A tryptophan on a strand of the target, a cyclophilin TM1367-like domain-containing protein, is the landmark of this site, with other aromatic residues, glutamates and proline-bearing loops nearby. The binder is a helical miniprotein of 92 residues. Every structure here is computed, and the effect of each edit is inferred from those models rather than measured.

Target sequence: MKIRITAGTVSVEAELASTPCAGAVAGVLPVTTSPNEWGDEFYFEVPVHMPLDNTATREVKAGDIGYWPPGNAVAIFFGPTPLSTGQDPVPASEVNIIGRITSDPGSLRNARGAGSIRLEPET

Starting binder sequence: SLKERFQAAMTAVIRYKLENDGNFDGLSEEELEDEDAGDEDLDFENEEEFLAEMGKHQSLLAKLYRAPVKDLSPSARQKIFRYAKKQFRRAQ

The predicted pose of the binder on its target:
Amino acid sequence: MKIRITAGTVSVEAELASTPCAGAVAGVLPVTTSPNEWGDEFYFEVPVHMPLDNTATREVKAGDIGYWPPGNAVAIFFGPTPLSTGQDPVPASEVNIIGRITSDPGSLRNARGAGSIRLEPET
Amino acid sequence: SLKERFQAAMTAVIRYKLENDGNFDGLSEEELEDEDAGDEDLDFENEEEFLAEMGKHQSLLAKLYRAPVKDLSPSARQKIFRYAKKQFRRAQ
């Protein structure tokens, strides 16, 4: 499923996977909320309640979109987090991989400090 | 801000967990000793008070804190609480 992510004035294109967790997140779109920041990661709560599945990992890359069950949260990785030792993000715990940014994830660094983030189906 | 202080404290706890394979028993009294304990603007008598205040400012991080401690011994939970409280104070 193709989606658009808009943080402040910055917009990126992404695609959600076909897993049950990704489908549950797709089913609550559009979402507009205030993002939390943790280095080059936006995260925010969604009305989705899913356990870790077979995509669960701590090995993520810039551009990955995850779902974090303890917080019922979507996490969008666009660069290093405070736990990173290099350029790759390091999440606090395992996330289900639910999608990926298909445009330039690094453009989201220009959106840090944004008061809002919106996820919506693309057309 | 309190939101940023709780985030800093939780980042330190998570970092320690990852560097030590989840084993908090290795925290020494030197690491837990808080030389500036009398200078804090907020004080927490127990873990429940700390989590309640964290939940007001960083509700998602409060959930992350609870998940690892539910399966730990009382001694290990007390060590985690002391470490987190120290990091929260140092972030003020």

At the start, the binder's first helix lies against the target's Trp38 and the loops bearing Arg58, Leu83 and Ala92. Its third helix meets the target's Tyr43, Glu45 and Trp68. Each step edits the running best, initially this starting design, and is compared with it.

If the binder carried N46T, Q58D and S75E, would it bind the target more strongly?

Prediction: Yes, more strongly. In a binder loop, Gln58 only grazes the target's Tyr43, whereas Asp58 hydrogen-bonds to the target's Asn36, whose amide is a natural partner for a carboxylate. Binder positions 46, in a loop, and 75, in the fourth helix, make no lasting contact before or after. The new bond may help, but no edit is tested alone. All three carry forward.

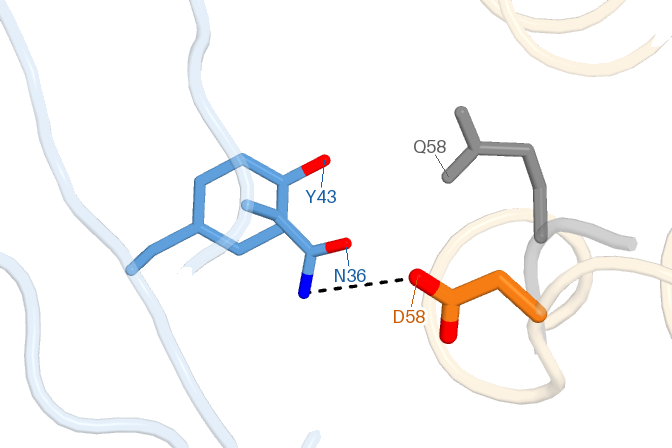
Close-up of Q58D, with the old side chain in gray, the new one in orange and the target's Asn36 and Tyr43 in blue. Throughout, dashed lines are the polar contacts of just the one model drawn; the description keeps to bonds found in a majority of the models.

Good or bad for binding: T11S, D58E and L64A?

Prediction: Bad. The model cannot place this variant reliably, so only the old contacts offer clues. The binder's Thr11 hydrogen-bonds to and rests against the target's Trp38, and its Leu64 lies on the target's Tyr43 and Trp68. Serine and alanine offer those rings less nonpolar surface, while glutamate may overreach the bond that the binder's Asp58 makes.

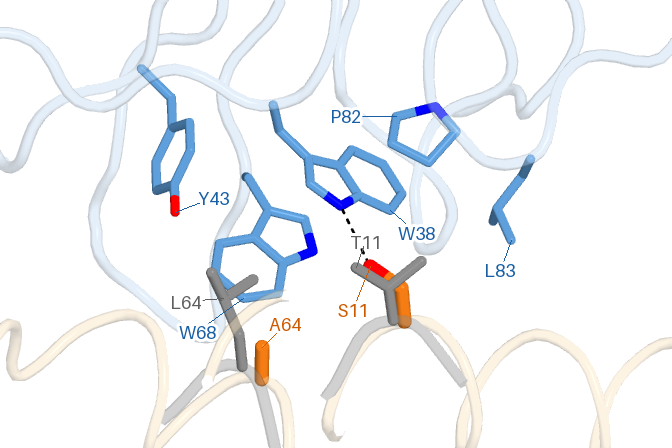
Close-up of T11S and L64A with the target's Trp38, Tyr43, Trp68, Pro82 and Leu83.

Would L60E, K63R and L64F set this binder back?

Prediction: Yes, binding worsens. On the binder's third helix, Arg63 keeps the lysine's salt bridge to the target's Glu45 and adds backbone hydrogen bonds, while Phe64 leaves the target's Tyr43 but spreads over Trp68, Pro70, Ala92 and Ser93. The binder's Glu60 also gains hydrogen bonds, but it gives up the leucine's packing against the target's Tyr43 and Phe44 and brings negative charge close to Glu45. That mismatch may outweigh the additions.

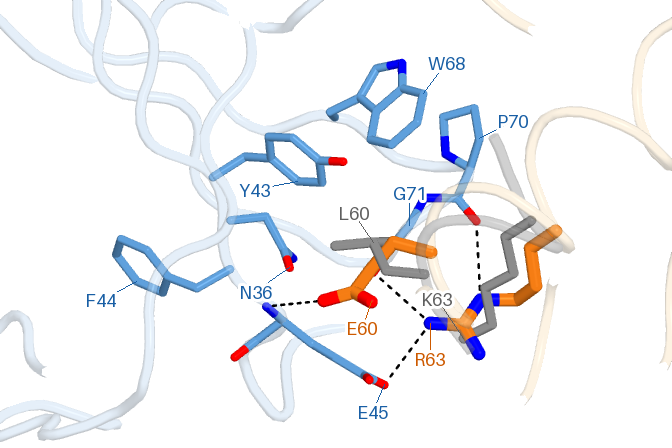
Close-up of L60E and K63R with target residues including Asn36, Tyr43, Glu45, Pro70 and Gly71.

If we swap in L18M and D58L, does the binder hold the target any differently?

Prediction: Yes, its hold loosens. On the binder's first helix, Leu18 leans on the target's Arg58, but Met18 turns to the target's Leu83. In the binder's loop, Leu58 touches the target's Asn36 yet has no polar group to keep the aspartate's hydrogen bond. Either change could be responsible.

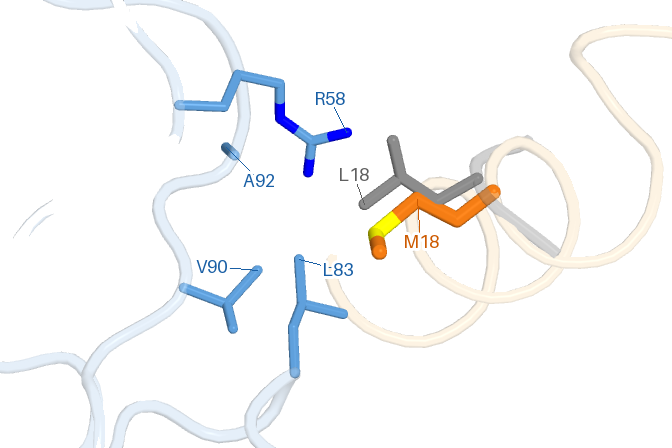
Close-up of L18M with the target's Arg58, Leu83, Val90 and Ala92.

For binding, is the variant with M10Y, R15M and D58E an improvement or a regression?

Prediction: A regression. No dependable pose emerges. Beforehand, the binder's Met10 just brushes the target's Trp38, and its Arg15 lies on the target's Leu83 while hydrogen-bonding to the Pro82 backbone. Methionine cannot donate that bond, and tyrosine may crowd the tryptophan. D58E appears in both this setback and an earlier one, but never alone.

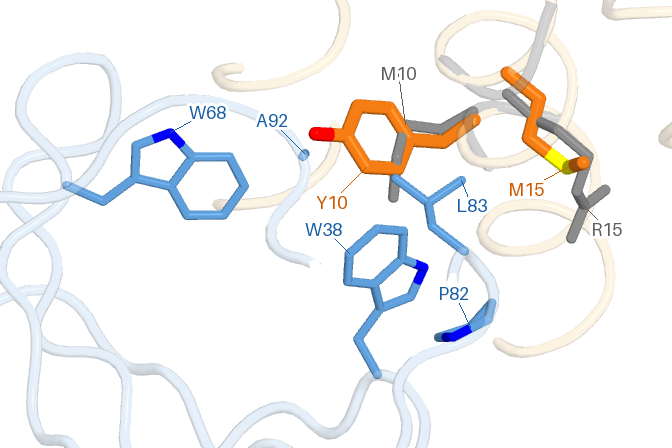
Close-up of R15M and M10Y with the target's Trp38, Trp68, Pro82, Leu83 and Ala92.

Would binding get stronger if the binder carried Q7H?

Prediction: No, it weakens. Gln7, on the binder's first helix, hydrogen-bonds to the backbone of the target's Glu37. His7 only skims the target's Glu37, Trp38 and Tyr43. This lone edit shows that the position matters, probably because a flexible amide reaches the backbone where a shorter, stiffer ring does not.

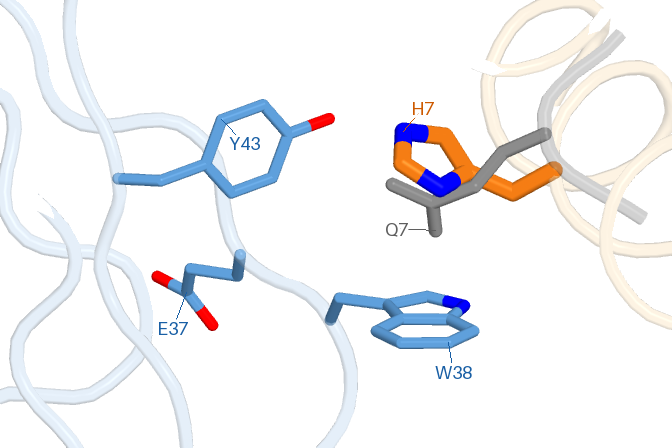
Close-up of Q7H with the target's Glu37, Trp38 and Tyr43.

Is L18E good or bad for binding?

Prediction: Neither. The binder's Glu18 forms a salt bridge with the target's Arg58 in place of the leucine's packing. Elsewhere, the binder's Met10 and Lys63 settle against the target's Trp38 and Trp68, respectively. Charged groups pay a price for shedding water, which may make this an even trade. The running best keeps Leu18.

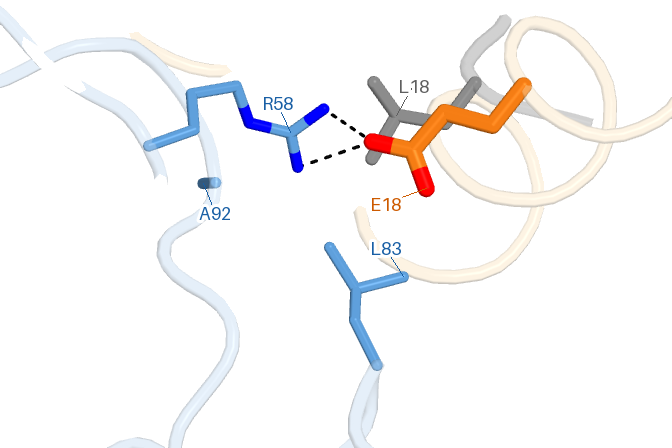
Close-up of L18E with the target's Arg58, Leu83 and Ala92.

Would A67H be a step backward for this binder?

Prediction: No, a large step forward. On the binder's third helix, Ala67 touches the target's Trp68, and His67 extends that contact to Pro70. The binder's Met10, Thr11 and Lys63 also gain packing, against the target's Trp38, Leu83 and Trp68, respectively. A flat ring suits tryptophan and proline surfaces, and it may help seat both helices. A67H joins the running best.

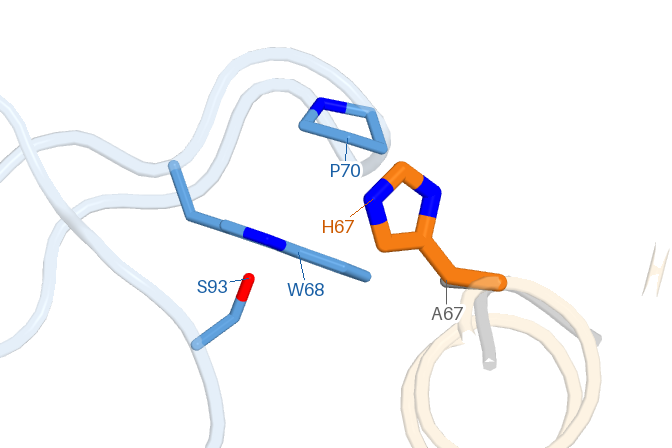
Close-up of A67H with the target's Trp68, Pro70 and Ser93.

With Q7E, L18M and K63M swapped in, does the binder's grip change?

Prediction: Yes, it loses much of its hold. The variant's placement is too uncertain to read. A charged glutamate at binder position 7 cannot donate the glutamine's hydrogen bond to the target's Glu37 backbone, and it brings negative charge to an acidic region. The methionines replace binder residues resting on the target's Arg58 and Trp68, so the blame may be shared.

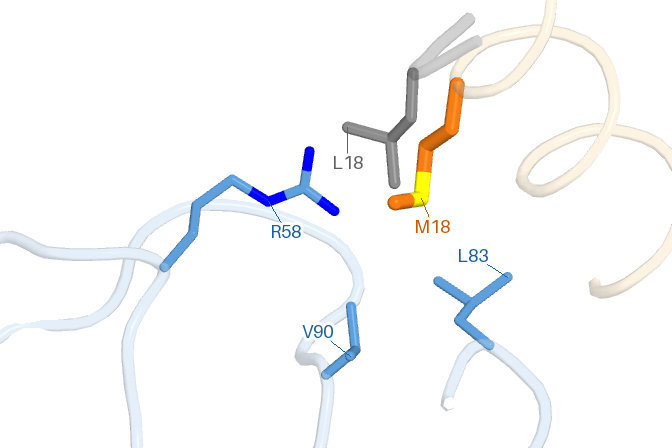
Close-up of L18M with the target's Arg58, Leu83 and Val90.

Do Q7F and T11Y improve on the running best's binding, or fall behind it?

Prediction: They fall far behind. Again the model finds no trustworthy arrangement. The binder's Gln7 and Thr11 both touch the target's Trp38, and Thr11 also fits against the target's Pro82 and Leu83. Large rings probably overfill this space and disrupt the hydrogen bonds that the original residues make.

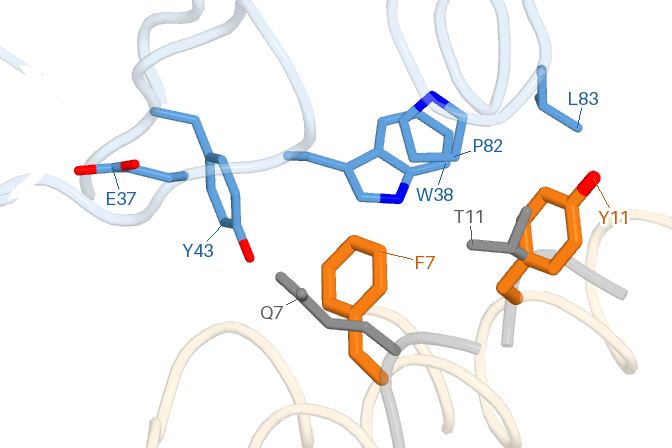
Close-up of T11Y and Q7F with the target's Glu37, Trp38, Tyr43, Pro82 and Leu83.

If the binder carried Q7Y and I14L, would its binding strengthen?

Prediction: No, it weakens sharply. The binder's Tyr7 hydrogen-bonds to the target's Tyr43 instead of the Glu37 backbone. At binder position 14, leucine meets the target's Trp38 and Leu83, where isoleucine met Ala92. The binder's Lys3 loses its bond to the target's Asn36, and its Thr11 stops packing against Trp38 and Pro82, suggesting a poorer fit along the first helix.

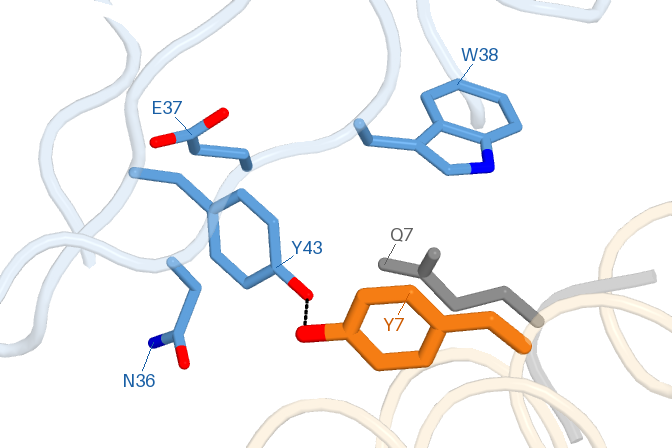
Close-up of Q7Y with the target's Asn36, Glu37, Trp38 and Tyr43.

Good or bad for binding: R15Y, L18I and L60K?

Prediction: Very bad. The new contacts are unknown because the pose is unreliable. The binder's Leu60 nestles among the target's Tyr43, Phe44, Glu45, Gly71 and Ala73, so lysine there may have to bury its charge. The other edits remove the binder arginine that bonds to the target's Pro82 backbone and reshape the side chain facing the target's Arg58.

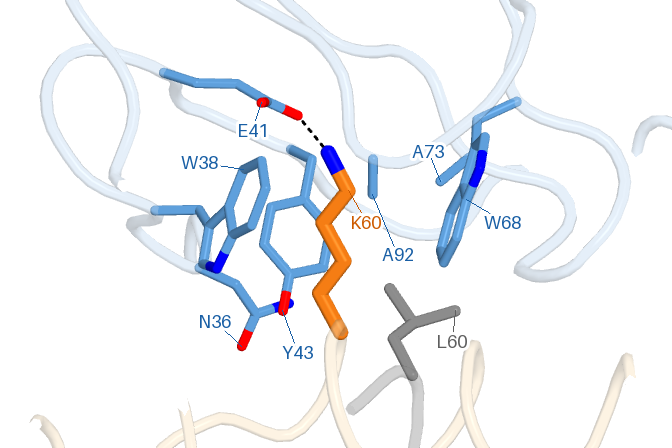
Close-up of L60K with target residues including Trp38, Glu41, Tyr43, Trp68 and Ala73.

Would K3Q, R15V and L18D cost this binder ground?

Prediction: Yes, binding worsens greatly. The binder's Gln3 hardly reaches the target's Asn36, to which the lysine hydrogen-bonds. Its short Val15 loses the bond to the target's Pro82 backbone and only grazes Leu83, which also loses the binder's Thr11. The binder's Asp18 gains a salt bridge to the target's Arg58, apparently too little to compensate.

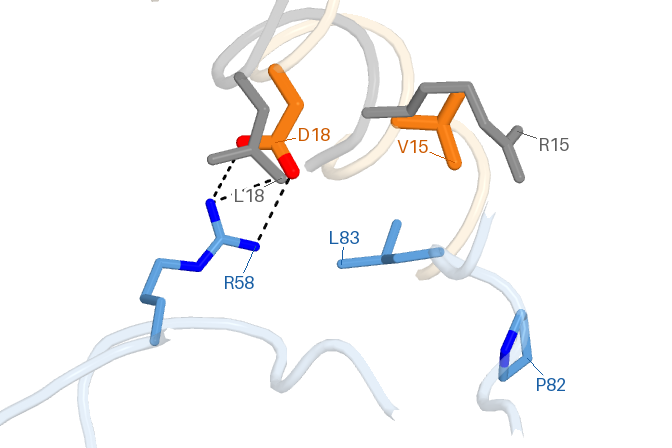
Close-up of R15V and L18D with the target's Arg58, Pro82 and Leu83.

If we swap in L64V and H67S, does the binder hold on any differently?

Prediction: Yes, far less firmly. The binder's Val64 keeps the target's Trp68 but exchanges Tyr43 for Pro70, and its Ser67 makes no lasting contact. The binder shifts: its Arg15 gains a bond to the target's Ala92 backbone, but its Lys3 and Thr11 lose their hydrogen bonds and its Met10 leaves the target's Trp38. Shrinking these third-helix residues seems to unsettle the first helix too.

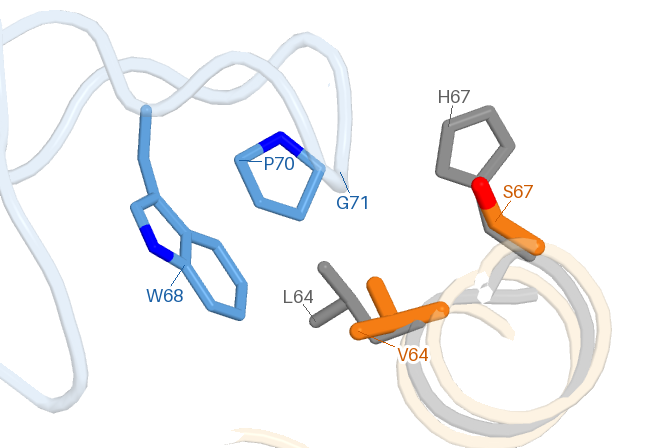
Close-up of L64V and H67S with the target's Trp68, Pro70 and Gly71, the old binder laid onto the new pose.

In terms of binding, are Q7M and K63Y an improvement or a regression?

Prediction: A large regression. The binder's Met7 still lies on the target's Trp38 but cannot donate a hydrogen bond to the Glu37 backbone. Its Tyr63 rests on the target's Trp68, as the lysine does, and its Thr11 slips off the target's Leu83. The missing bond fits the result with Q7H, though K63Y may contribute.

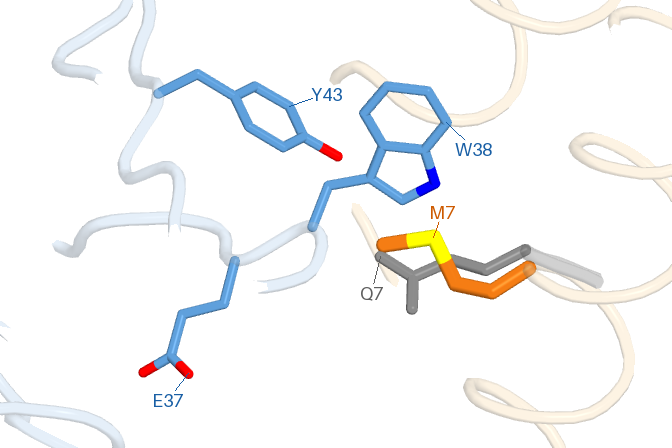
Close-up of Q7M with the target's Glu37, Trp38 and Tyr43.

Would the binder bind more strongly with I14V and L72A?

Prediction: Yes, it would. The binder's Val14 sits against the target's Ala92, just as the slightly larger isoleucine does. Binder position 72, in a loop, has no lasting contact as either leucine or alanine. The contacts do not explain the gain, and neither edit can claim it alone. Both are kept.

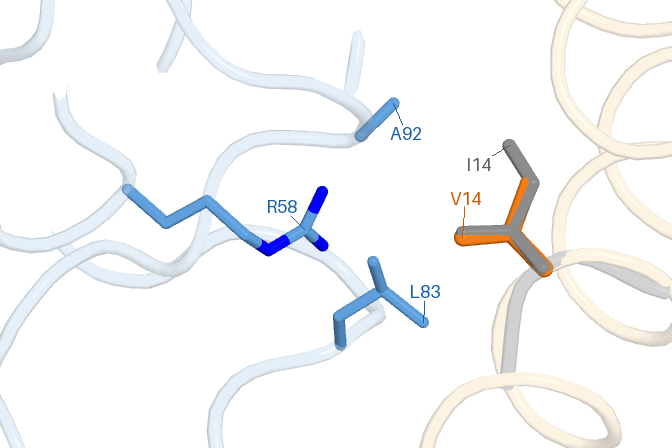
Close-up of I14V with the target's Arg58, Leu83 and Ala92.

The best design overall carries I14V, N46T, Q58D, A67H, L72A and S75E. It has a confidently modelled interface and is predicted to bind far better than the starting design.

Final binder sequence: SLKERFQAAMTAVVRYKLENDGNFDGLSEEELEDEDAGDEDLDFETEEEFLAEMGKHDSLLAKLYRHPVKDASPEARQKIFRYAKKQFRRAQ

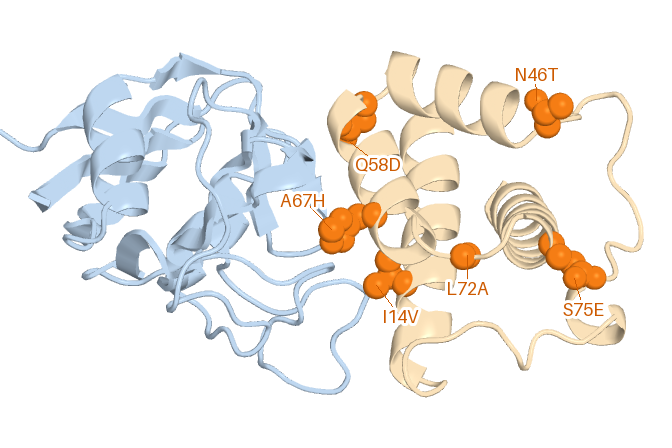
The whole final complex, with the target in pale blue, the binder in pale orange and the side chains that differ from the start as orange spheres.

Against this target, the predictions favor a first helix that combines close packing with well-placed hydrogen bonds. The binder's Gln7 bonds to the target's Glu37 backbone, and every variant replacing it fares worse. The binder's compact Thr11 bonds to the target's Trp38, with Met10 packed alongside, while its long Lys3 and Arg15 reach the target's Asn36 and Pro82 backbone. Valine suits binder position 14, and leucine and glutamate do about equally well at 18.

On the third helix, the predictions favor leucines at binder positions 60 and 64 against the target's Tyr43, with Lys63 and His67 against the target's Trp68. That histidine gives the clearest gain from a single edit. The binder's loop keeps a polar Asp58, which in the final model bonds to the target's Tyr43 rather than Asn36.

The predictions argue against rings at binder positions 7 and 11, charge at 60, and shrinking 15, 64 or 67, although most of these warnings come from combined edits. They favor preserving the fit around the target's two tryptophans over simply adding contacts.